The target was a PRC-barrel domain-containing protein from Candidatus Woesearchaeota, and the sequence used may represent one domain of it. The binder was an antibody Fv.

Target sequence: MKNISETYDMKVFTDQGAYFGDVNEAMVTATKVTGWRIKATRGSYLTRVIQNAKGVIVPHQLVQSIGDIMIINKAAVPSTREDDGQEQVDMTEHPSED

Starting Fv: VH: QVQLVQSGAEVKKPGSSVKVSCKASGYTFTSYYMNWVRQAPGQGLEWIGQIDPYNGKTNYNAKFQGRVTITVDKSTTTAYMELSSLRSEDTAVYFCAGRAKYIDGEKPEYWGQGTTVTVSS VL: DIQMTQSPSSLSASVGDRVTITCKASQDILPFLAWYQQKPGKAPKFLIYYALFRAWGVPDRFSGSGSGTDFTLTISSLQPEDFATYFCQQLRYSPHTFGQGTKLEIK

Co-folded model of the target and the binder:
């Protein structure tokens, strides 16, 4: 069990081991955590794919575990192709960046 | 202010082609997928396909594969959908819709006003 | 292709009623579901993303729930402007299929 304050700046990895970003904030209703905003950080996937964005929202249903790190389902990764039966884009794809 | 402004209504004969345009403004064109969706009179919504304006990569509904071509012009921030070999069943309102590649809590989706395409002999 | 089945196809309700519309996917789509409202002659209006998040400017009376294959849109207290047709759309796999629609009419 983790307090929400213990999740700030927690490193986030996909279930394939790719470093995605760090937790910026939890998103809540009166009754539950609904999602997580994950910020781009040095060396993370998000730094390579988002520009001028606040970070991305990962719905809580796609978080697999929260411990010393957070593990997310690879399907939570922003994708440029979900077509032809593919679930998501390869994490090693090189998007436009600095 | 975000706008997606589509070209005007078209009346076409069976066997011909139609090309609908969608001019985007007020947002970063390459940060959103551009989708095309149609709606036959009195019917539901049907997804046609999408294009990534950054790299031009397309993904089509197999129902339209071989008859549809989706393109973009980055310099005018305009998307196009061309449907060939038209049939009466292609009579519909055609919508463009921009969907954010990254969901960040801002508005993730914008829709054009629709373009009526009528196919009749 | 993933088939999206909405229930009911139509319903009648009064202002102030609580309304529930369901959407069932033929296979697991995780939370990758959106809800739309459409009035005659207009483009669809985006309501809900990731099954449960309200889009900007959507009133609090609209809420979404569900994951996997079973999803629900709820309007907690119907207003006159809410009489419309509602669609779900799955966004996990191409083609990004819509449900057939649910027409909500004034009783």
């Amino acid at each position: 069990m983790k307090n929400i304050s213990e999740t700030y700046d927690m490193k986030v990895f996909t279930d394939q081991g790719a470093y995605f970003g760090d937790v910026n904030e939890a998103m809540v209703t009166a009754t539950k955590v609904t999602g997580w905003r994950i910020k781009a950080t040095r060396g993370s996937y998000l730094t390579r794919v988002i520009q001028n964005a606040k970070g991305v929202i990962v719905p809580h249903q796609l978080v697999q575990s929260i411990g010393d790190i957070m593990i997310i389902n690879k399907a939570a990764v922003p994708s440029t192709r979900e077509d032809d039966g593919q679930e998501q884009v390869d994490m090693t794809e090189h998007p436009s960046e600095d | 202010q975000v706008q997606l402004v589509q070209s005007g209504a078209e009346v076409k004969k069976p066997g011909s082609s139609v090309k609908v345009s969608c001019k985007a403004s007020g947002y970063t064109f390459t940060s959103y997928y551009m989708n095309w969706v149609r709606q036959a009179p009195g019917q539901g919504l049907e997804w046609i396909g999408q294009i990534d304006p950054y790299n031009g990569k397309t993904n089509y509904n197999a129902k339209f594969q071989g008859r549809v071509t989706i393109t973009v012009d980055k310099s005018t921030t305009t998307a196009y959908m061309e449907l060939s070999s038209l049939r009466s069943e292609d009579t519909a309102v055609y919508f463009c819709a921009g969907r954010a590649k990254y969901i960040d809590g801002e508005k993730p989706e914008y829709w054009g006003q629709g373009t009526t395409v009528t196919v009749s002999s | 292709d993933i088939q999206m089945t909405q229930s009911p196809s139509s319903l009648s309700a009064s202002v102030g009623d609580r309304v529930t519309i369901t959407c069932k996917a033929s296979q697991d789509i995780l939370p990758f579901l959106a809800w739309y409202q459409q009035k005659p002659g207009k483009a669809p209006k985006f309501l809900i993303y990731y099954a449960l998040f309200r889009a900007w400017g959507v009133p609090d009376r609209f809420s979404g729930s569900g994951s996997g294959t079973d999803f629900t849109l709820t309007i907690s207290s119907l207003q006159p402007e809410d009489f419309a047709t509602y669609f779900c759309q799955q966004l996990r796999y191409s083609p990004h299929t819509f449900g057939q629609g649910t027409k909500l009419e004034i009783k």

The site spanned strands (including T34, R37, V56, I57 and P59), helices (including V49, L62, P78, R81 and E82) and nearby loops. Binder residues are marked HC (heavy chain) or LC (light chain), and unmarked residues belong to the target. Numbering is sequential along each chain. All structures and binding effects were model predictions, and experiments might show otherwise.

## Round 1: HC Y102R and LC Y93S

HC Y102, in CDR-H3, lay against V49, I50, V56 and P78, while LC Y93, in CDR-L3, grazed E82 and G85. Predicted affinity fell sharply relative to the starting design. No reliable binding arrangement emerged. A charged arginine probably suited the nonpolar patch poorly, although the two mutations were not separated.

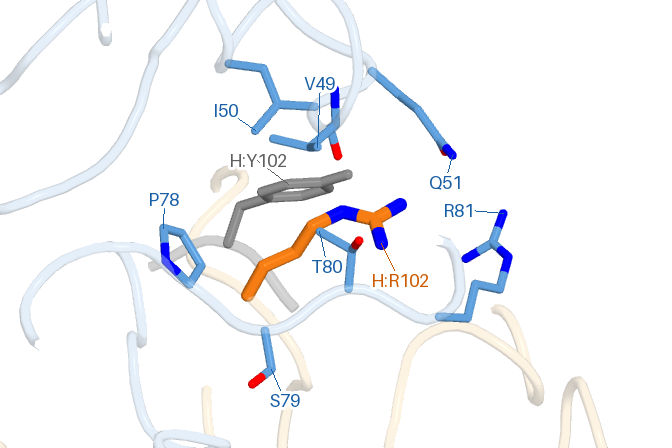
HC Y102R near V49, I50 and P78, with the old side chain in gray, the new one in orange and target residues in blue. Dashes in these pictures mark polar contacts in a single prediction; some don't hold up in repeat predictions, and the text doesn't count them.

## Round 2: HC Y54D

HC Y54, in CDR-H2, made only light contact with P95 and S96. The call for this mutation was a large drop in predicted binding. The variant could not be placed with confidence. Added negative charge near the target's acidic tail may have been unfavorable, but such slight contacts did not explain the size of the loss.

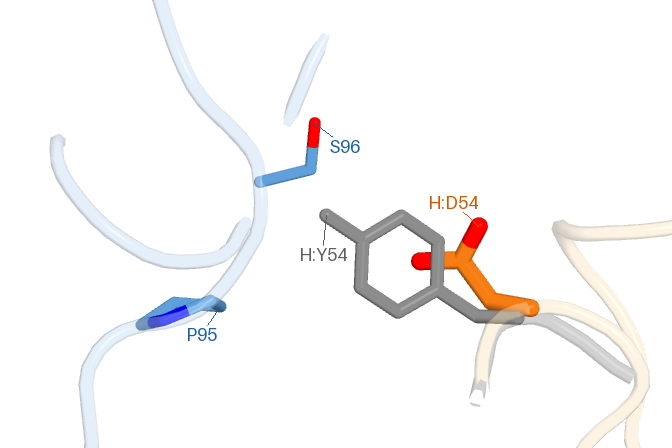
HC Y54D near P95 and S96, with the variant laid onto the earlier design's pose.

## Round 3: LC Y50M

LC Y50, in CDR-L2, rested on I57 and P59. With methionine there, the binder was expected to bind less tightly. Contact with P59 survived, but that with I57 did not, suggesting that a flexible chain covered this strand less well than a broad ring.

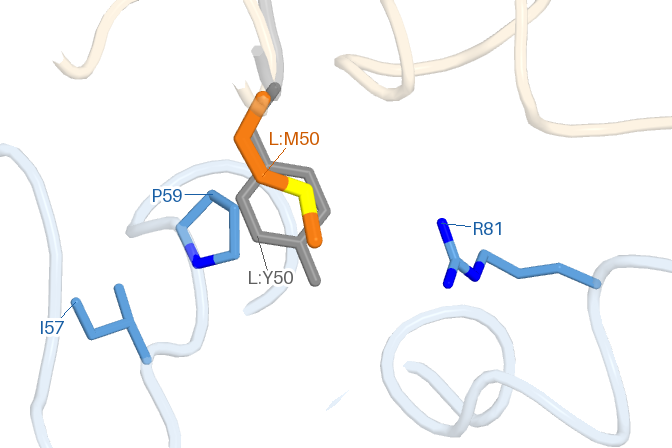
LC Y50M with I57, P59 and R81.

## Round 4: HC D52L and HC G105E

HC D52, in CDR-H2, had no consistent partner, and HC G105, in CDR-H3, brushed R37 and I57. Predicted affinity was retained. HC L52 likewise found no partner, HC E105 formed a salt bridge with K54, and HC K101 gained contact with P78. The new ion pair may have done little more than repay the cost of displacing water. Neither mutation was kept.

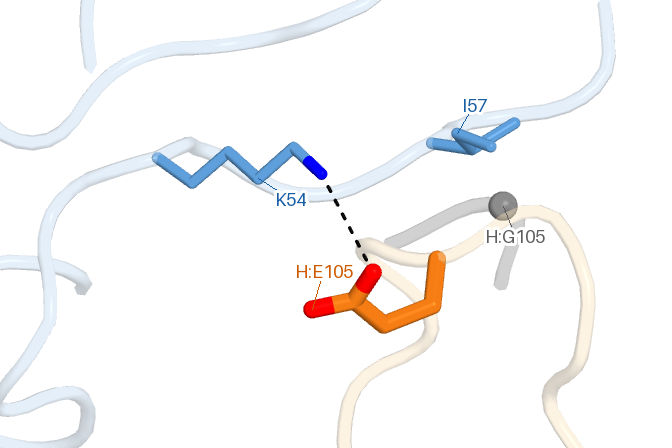
HC G105E with K54 and I57.

## Round 5: HC I103V and LC F53I

HC I103, in CDR-H3, shared a main-chain hydrogen bond with I57, and LC F53, in CDR-L2, covered M27, T34, I57 and P59. Computed binding went down. HC V103 preserved the hydrogen bond, but LC I53 reached only M27, and the binder shifted. Loss of the ring's coverage was a plausible cause, though the valine may have contributed.

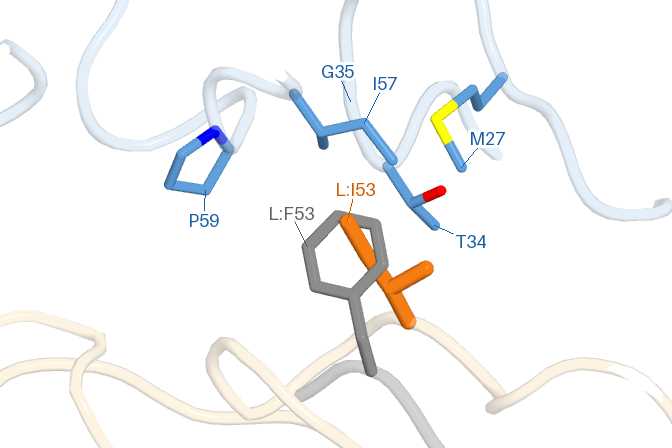
LC F53I with M27, T34, I57 and P59.

## Round 6: HC I103G and LC Y93N

These mutations replaced HC I103, the main-chain partner of I57, and LC Y93, which skimmed E82 and G85. The binder was expected to bind far less tightly. Its position on the target became uncertain. Glycine can make the same backbone bond, but its flexibility may have loosened CDR-H3; the asparagine's share was unknown.

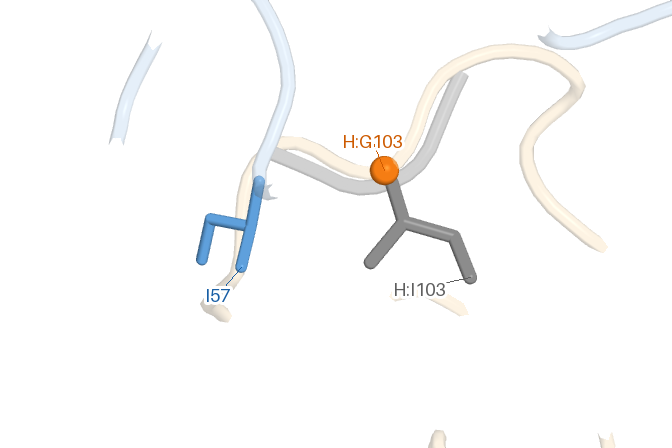
HC I103G beside I57.

## Round 7: HC D52E and LC S94E

HC D52 lacked a stable contact, and LC S94, in CDR-L3, lightly touched E82 and D84. Modelled affinity stayed about level. The binder moved, HC E52 settled against R81, and LC E94 held no lasting contact, perhaps because its former neighbors were also acidic. The pair was not carried forward.

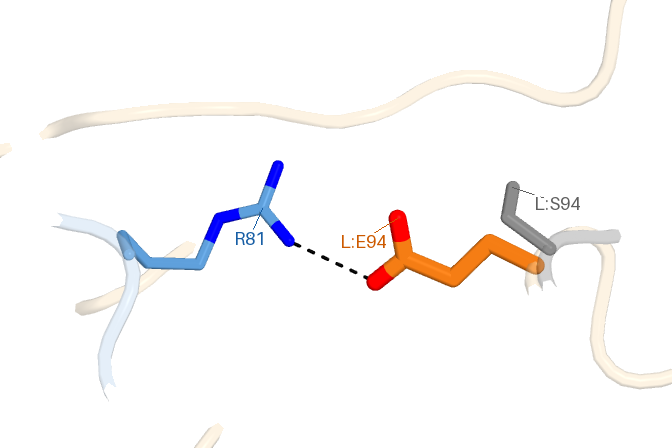
LC S94E near R81, with the old binder laid onto the new pose.

## Round 8: LC S94R

LC S94, at the edge of E82 and D84, was next changed alone. The predicted effect on binding was flat. Arginine only grazed R81 and E82, the binder shifted, and HC Y102 lost V49. Neither charge tried here formed a salt bridge, consistent with a peripheral position, and the serine stayed.

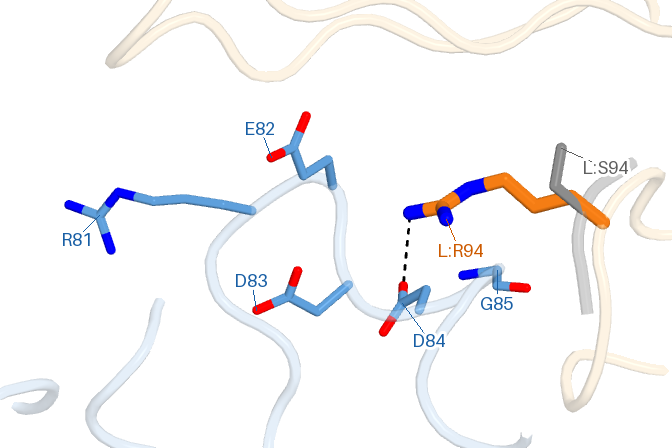
LC S94R beside the target stretch from R81 to G85.

## Round 9: HC Y102G and HC D104Q

HC Y102 occupied the patch formed by V49, I50, V56 and P78, and the backbone of HC D104, also in CDR-H3, hydrogen-bonded to R37. With both replaced, much weaker binding was expected. No dependable complex was obtained. Removing the ring probably left the patch uncovered, although the glutamine could not be judged separately.

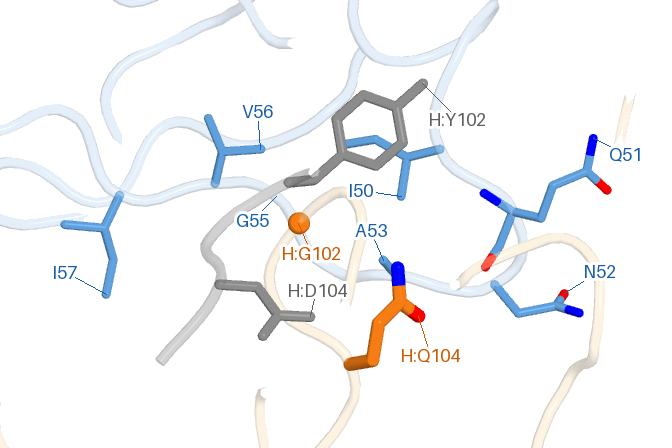
HC Y102G and HC D104Q with I50, N52, V56 and I57.

## Round 10: HC Y54S and LC Y50I

HC Y54 brushed P95 and S96, while LC Y50 lay across I57 and P59. Predicted affinity was greatly diminished. The model did not settle on a binding mode. Each position had already fared worse without its tyrosine, so either lost ring, or both, could have been responsible.

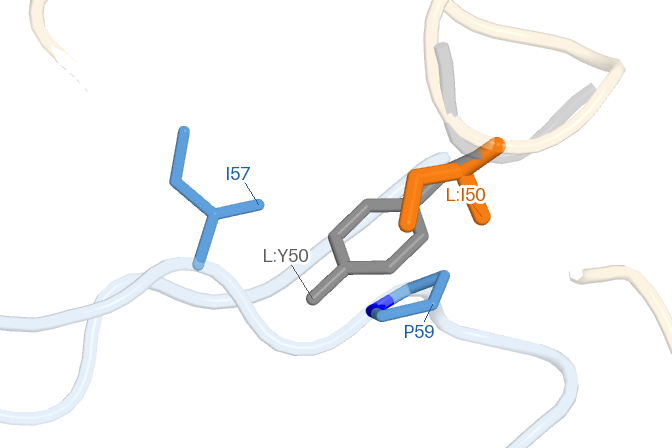
LC Y50I near I57 and P59, with the variant laid onto the earlier design's pose.

## Round 11: HC E106Q

HC E106, in CDR-H3, formed a salt bridge with K54. The computed call was weaker binding. Glutamine made no persistent contact, the binder shifted, and HC Y102 slipped off V49. Because glutamine is similar in size but neutral, the charge had probably helped to position the loop.

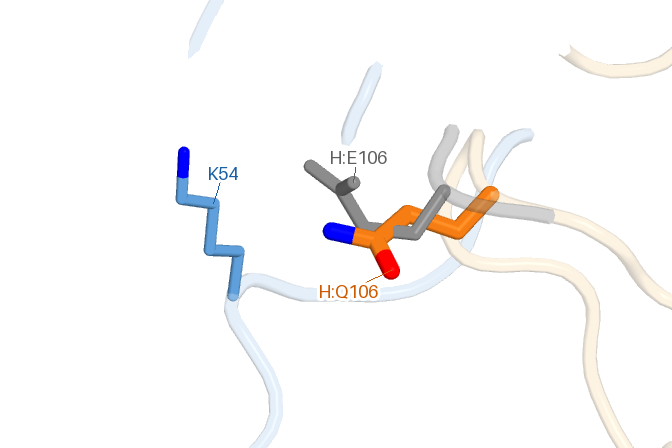
HC E106Q with K54.

## Round 12: HC Y102F

HC Y102 contacted V49, I50, V56 and P78. With phenylalanine in its place, the binder was expected to bind more tightly. The ring kept those partners and also reached Y45 and L46. Elsewhere, HC Y33 gained contact with P78 and LC S94 hydrogen-bonded to E82. Removing the hydroxyl probably let the ring sit more fully in the hydrophobic patch without burying a polar group. This variant became the best design so far.

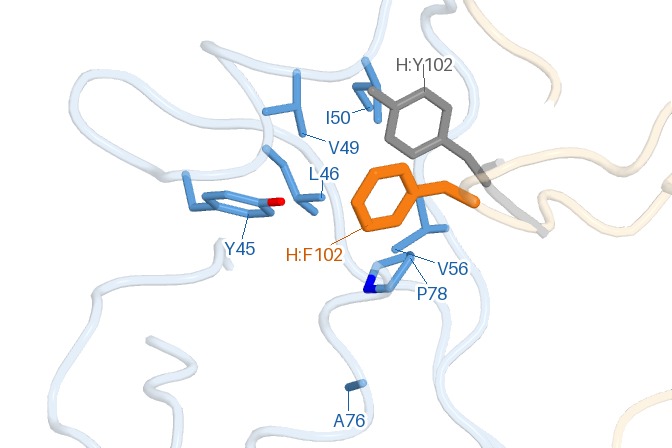
HC Y102F among Y45, L46, V49, I50, V56 and P78.

## Round 13: LC R92W

LC R92, in CDR-L3, made only glancing contact with R81. Predicted affinity fell far below that of the best design so far. The complex was no longer modelled reliably. The lost contact did not account for this; the bulky indole may have crowded the interface or disturbed the binder's own loops.

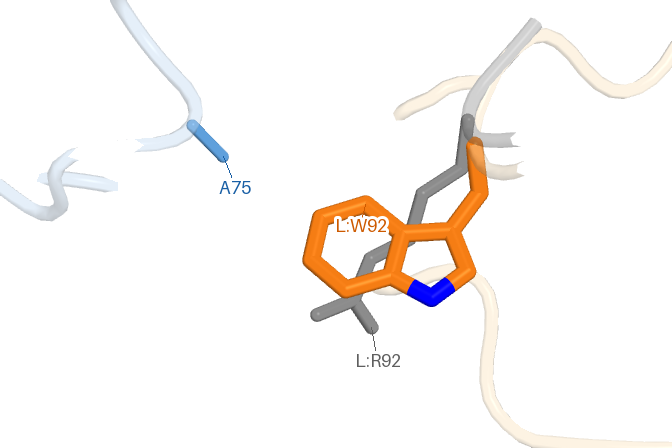
LC R92W near A75, with the variant laid onto the earlier design's pose.

## Round 14: HC D104T and LC L52E

HC D104 hydrogen-bonded to N52 and, through its backbone, to R37. LC L52, in CDR-L2, rested on T34. Computed binding went up. HC T104 kept the bond to R37 but not that to N52, and LC E52 formed a salt bridge with K32. HC N59 gained contact with E82, HC I103 packed against I57, and the backbone of framework residue LC G66 bonded to Q61, while LC F53 lost M27.

The new charge pair and a loop steadied by the branched threonine were both plausible contributors, but neither was tested alone. Both mutations joined HC Y102F in the best design so far.

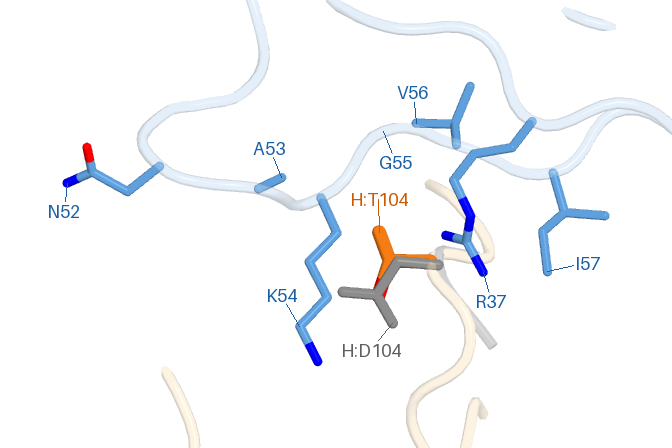
HC D104T with R37, N52 and I57.

## Round 15: HC F102S and LC Y93H

HC F102 sat among Y45, L46, V49, I50, V56 and P78, and LC Y93 now lay along D83, D84 and G85. The mutant was expected to bind far less tightly. HC S102 merely brushed I50 and V56, and LC H93 had no regular partner. The binder shifted, separating HC Y33 from P78 and HC N59 from E82. A small polar residue probably could not fill the patch, in line with the arginine and glycine variants, although each carried a second mutation.

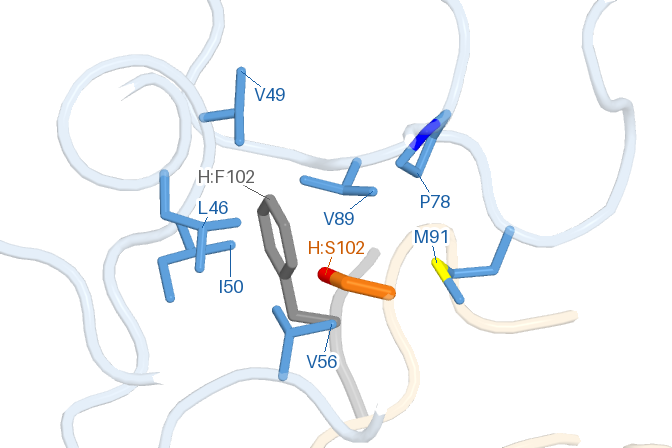
HC F102S with L46, V49, I50, V56 and P78.

## Round 16: HC K101V and HC T104S

In CDR-H3, HC K101 grazed P78 and R81, and HC T104 made the backbone bond to R37. Modelled affinity declined steeply. No trustworthy placement was found. These contacts offered little explanation, since serine could keep a backbone bond; either mutation may have reshaped the loop carrying HC F102.

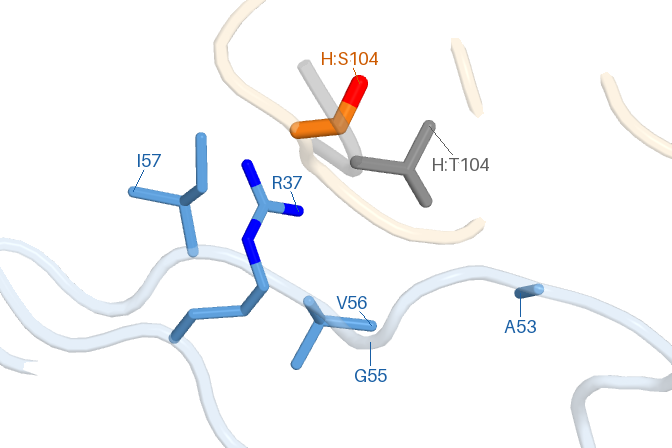
HC T104S near R37, V56 and I57, with the variant laid onto the earlier design's pose.

## Round 17: LC F32L and LC Y93S

LC F32, in CDR-L1, contacted L62, A75 and R81, and LC Y93 lay against D83, D84 and G85. Predicted binding was essentially unchanged. LC L32 retained only R81, and LC S93 just touched it. HC F102 exchanged L46 for F20, LC S67 hydrogen-bonded to Q61, and LC Y50 lost its packing and hydrogen bond with I57. The gains may have offset the losses, and neither mutation was kept. Tolerance of LC Y93S here pointed to HC Y102R as the main problem in round 1, although the backgrounds differed.

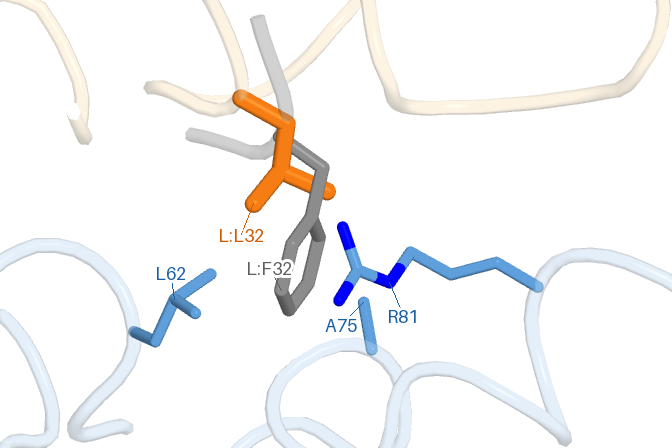
LC F32L with L62, A75 and R81.

## Round 18: HC Y33W

HC Y33, in CDR-H1, rested on P78 and E82 and hydrogen-bonded to the latter. With tryptophan, the binder was expected to bind about as tightly. The new ring kept P78 but lost E82, as did HC N59. The contact with P78 may therefore have mattered more than those with E82. The tyrosine was retained.

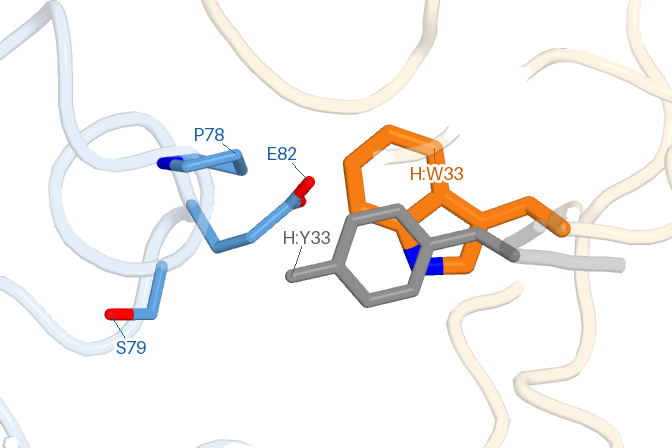
HC Y33W with P78, S79 and E82.

## Final design and target preferences

The best design overall came from round 14 and carried HC Y102F, HC D104T and LC L52E. Its interface was modelled with confidence, and it was predicted to bind more tightly than the starting Fv.

Final Fv: VH: QVQLVQSGAEVKKPGSSVKVSCKASGYTFTSYYMNWVRQAPGQGLEWIGQIDPYNGKTNYNAKFQGRVTITVDKSTTTAYMELSSLRSEDTAVYFCAGRAKFITGEKPEYWGQGTTVTVSS VL: DIQMTQSPSSLSASVGDRVTITCKASQDILPFLAWYQQKPGKAPKFLIYYAEFRAWGVPDRFSGSGSGTDFTLTISSLQPEDFATYFCQQLRYSPHTFGQGTKLEIK

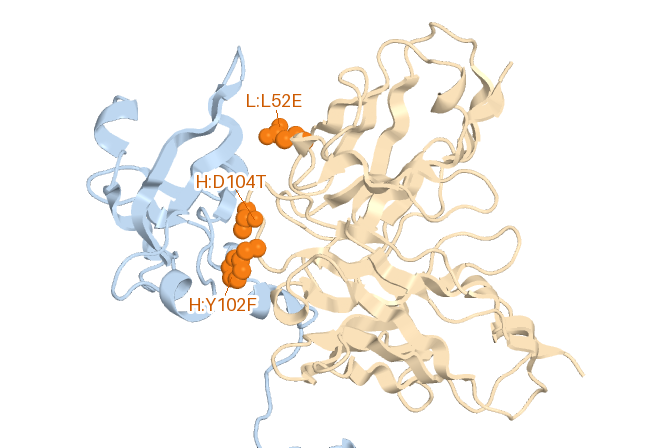
The final complex, with the target in pale blue, the binder in pale orange and side chains that differ from the start as orange spheres.

The predictions favored a nonpolar aromatic ring at HC 102, set into the patch formed by Y45, L46, V49, I50, V56 and P78, with phenylalanine preferred to tyrosine. Next to it, they favored isoleucine at HC 103 and threonine at HC 104, whose backbones bonded to I57 and R37. The strand surface around I57 and P59 appeared to suit aromatic rings at LC 50 and LC 53.

Glutamate at LC 52 paired with K32, although its benefit could not be separated from that of HC T104. Glutamate was also preferred to glutamine at HC 106, even though its salt bridge with K54 was not among the final contacts. HC 33, HC 52, HC 105, LC 32, LC 93 and LC 94 each tolerated some change without a predicted gain.

The predictions argued against small or charged residues at HC 102, glycine at HC 103, and aliphatic replacements for the CDR-L2 rings, though much of this evidence came from paired mutations. They also disfavored aspartate at HC 54, tryptophan at LC 92, and HC K101V combined with HC T104S. The original residues at HC 54, LC 92 and HC 101 hardly touched the target, so sparse contact did not mean that a position was free to change.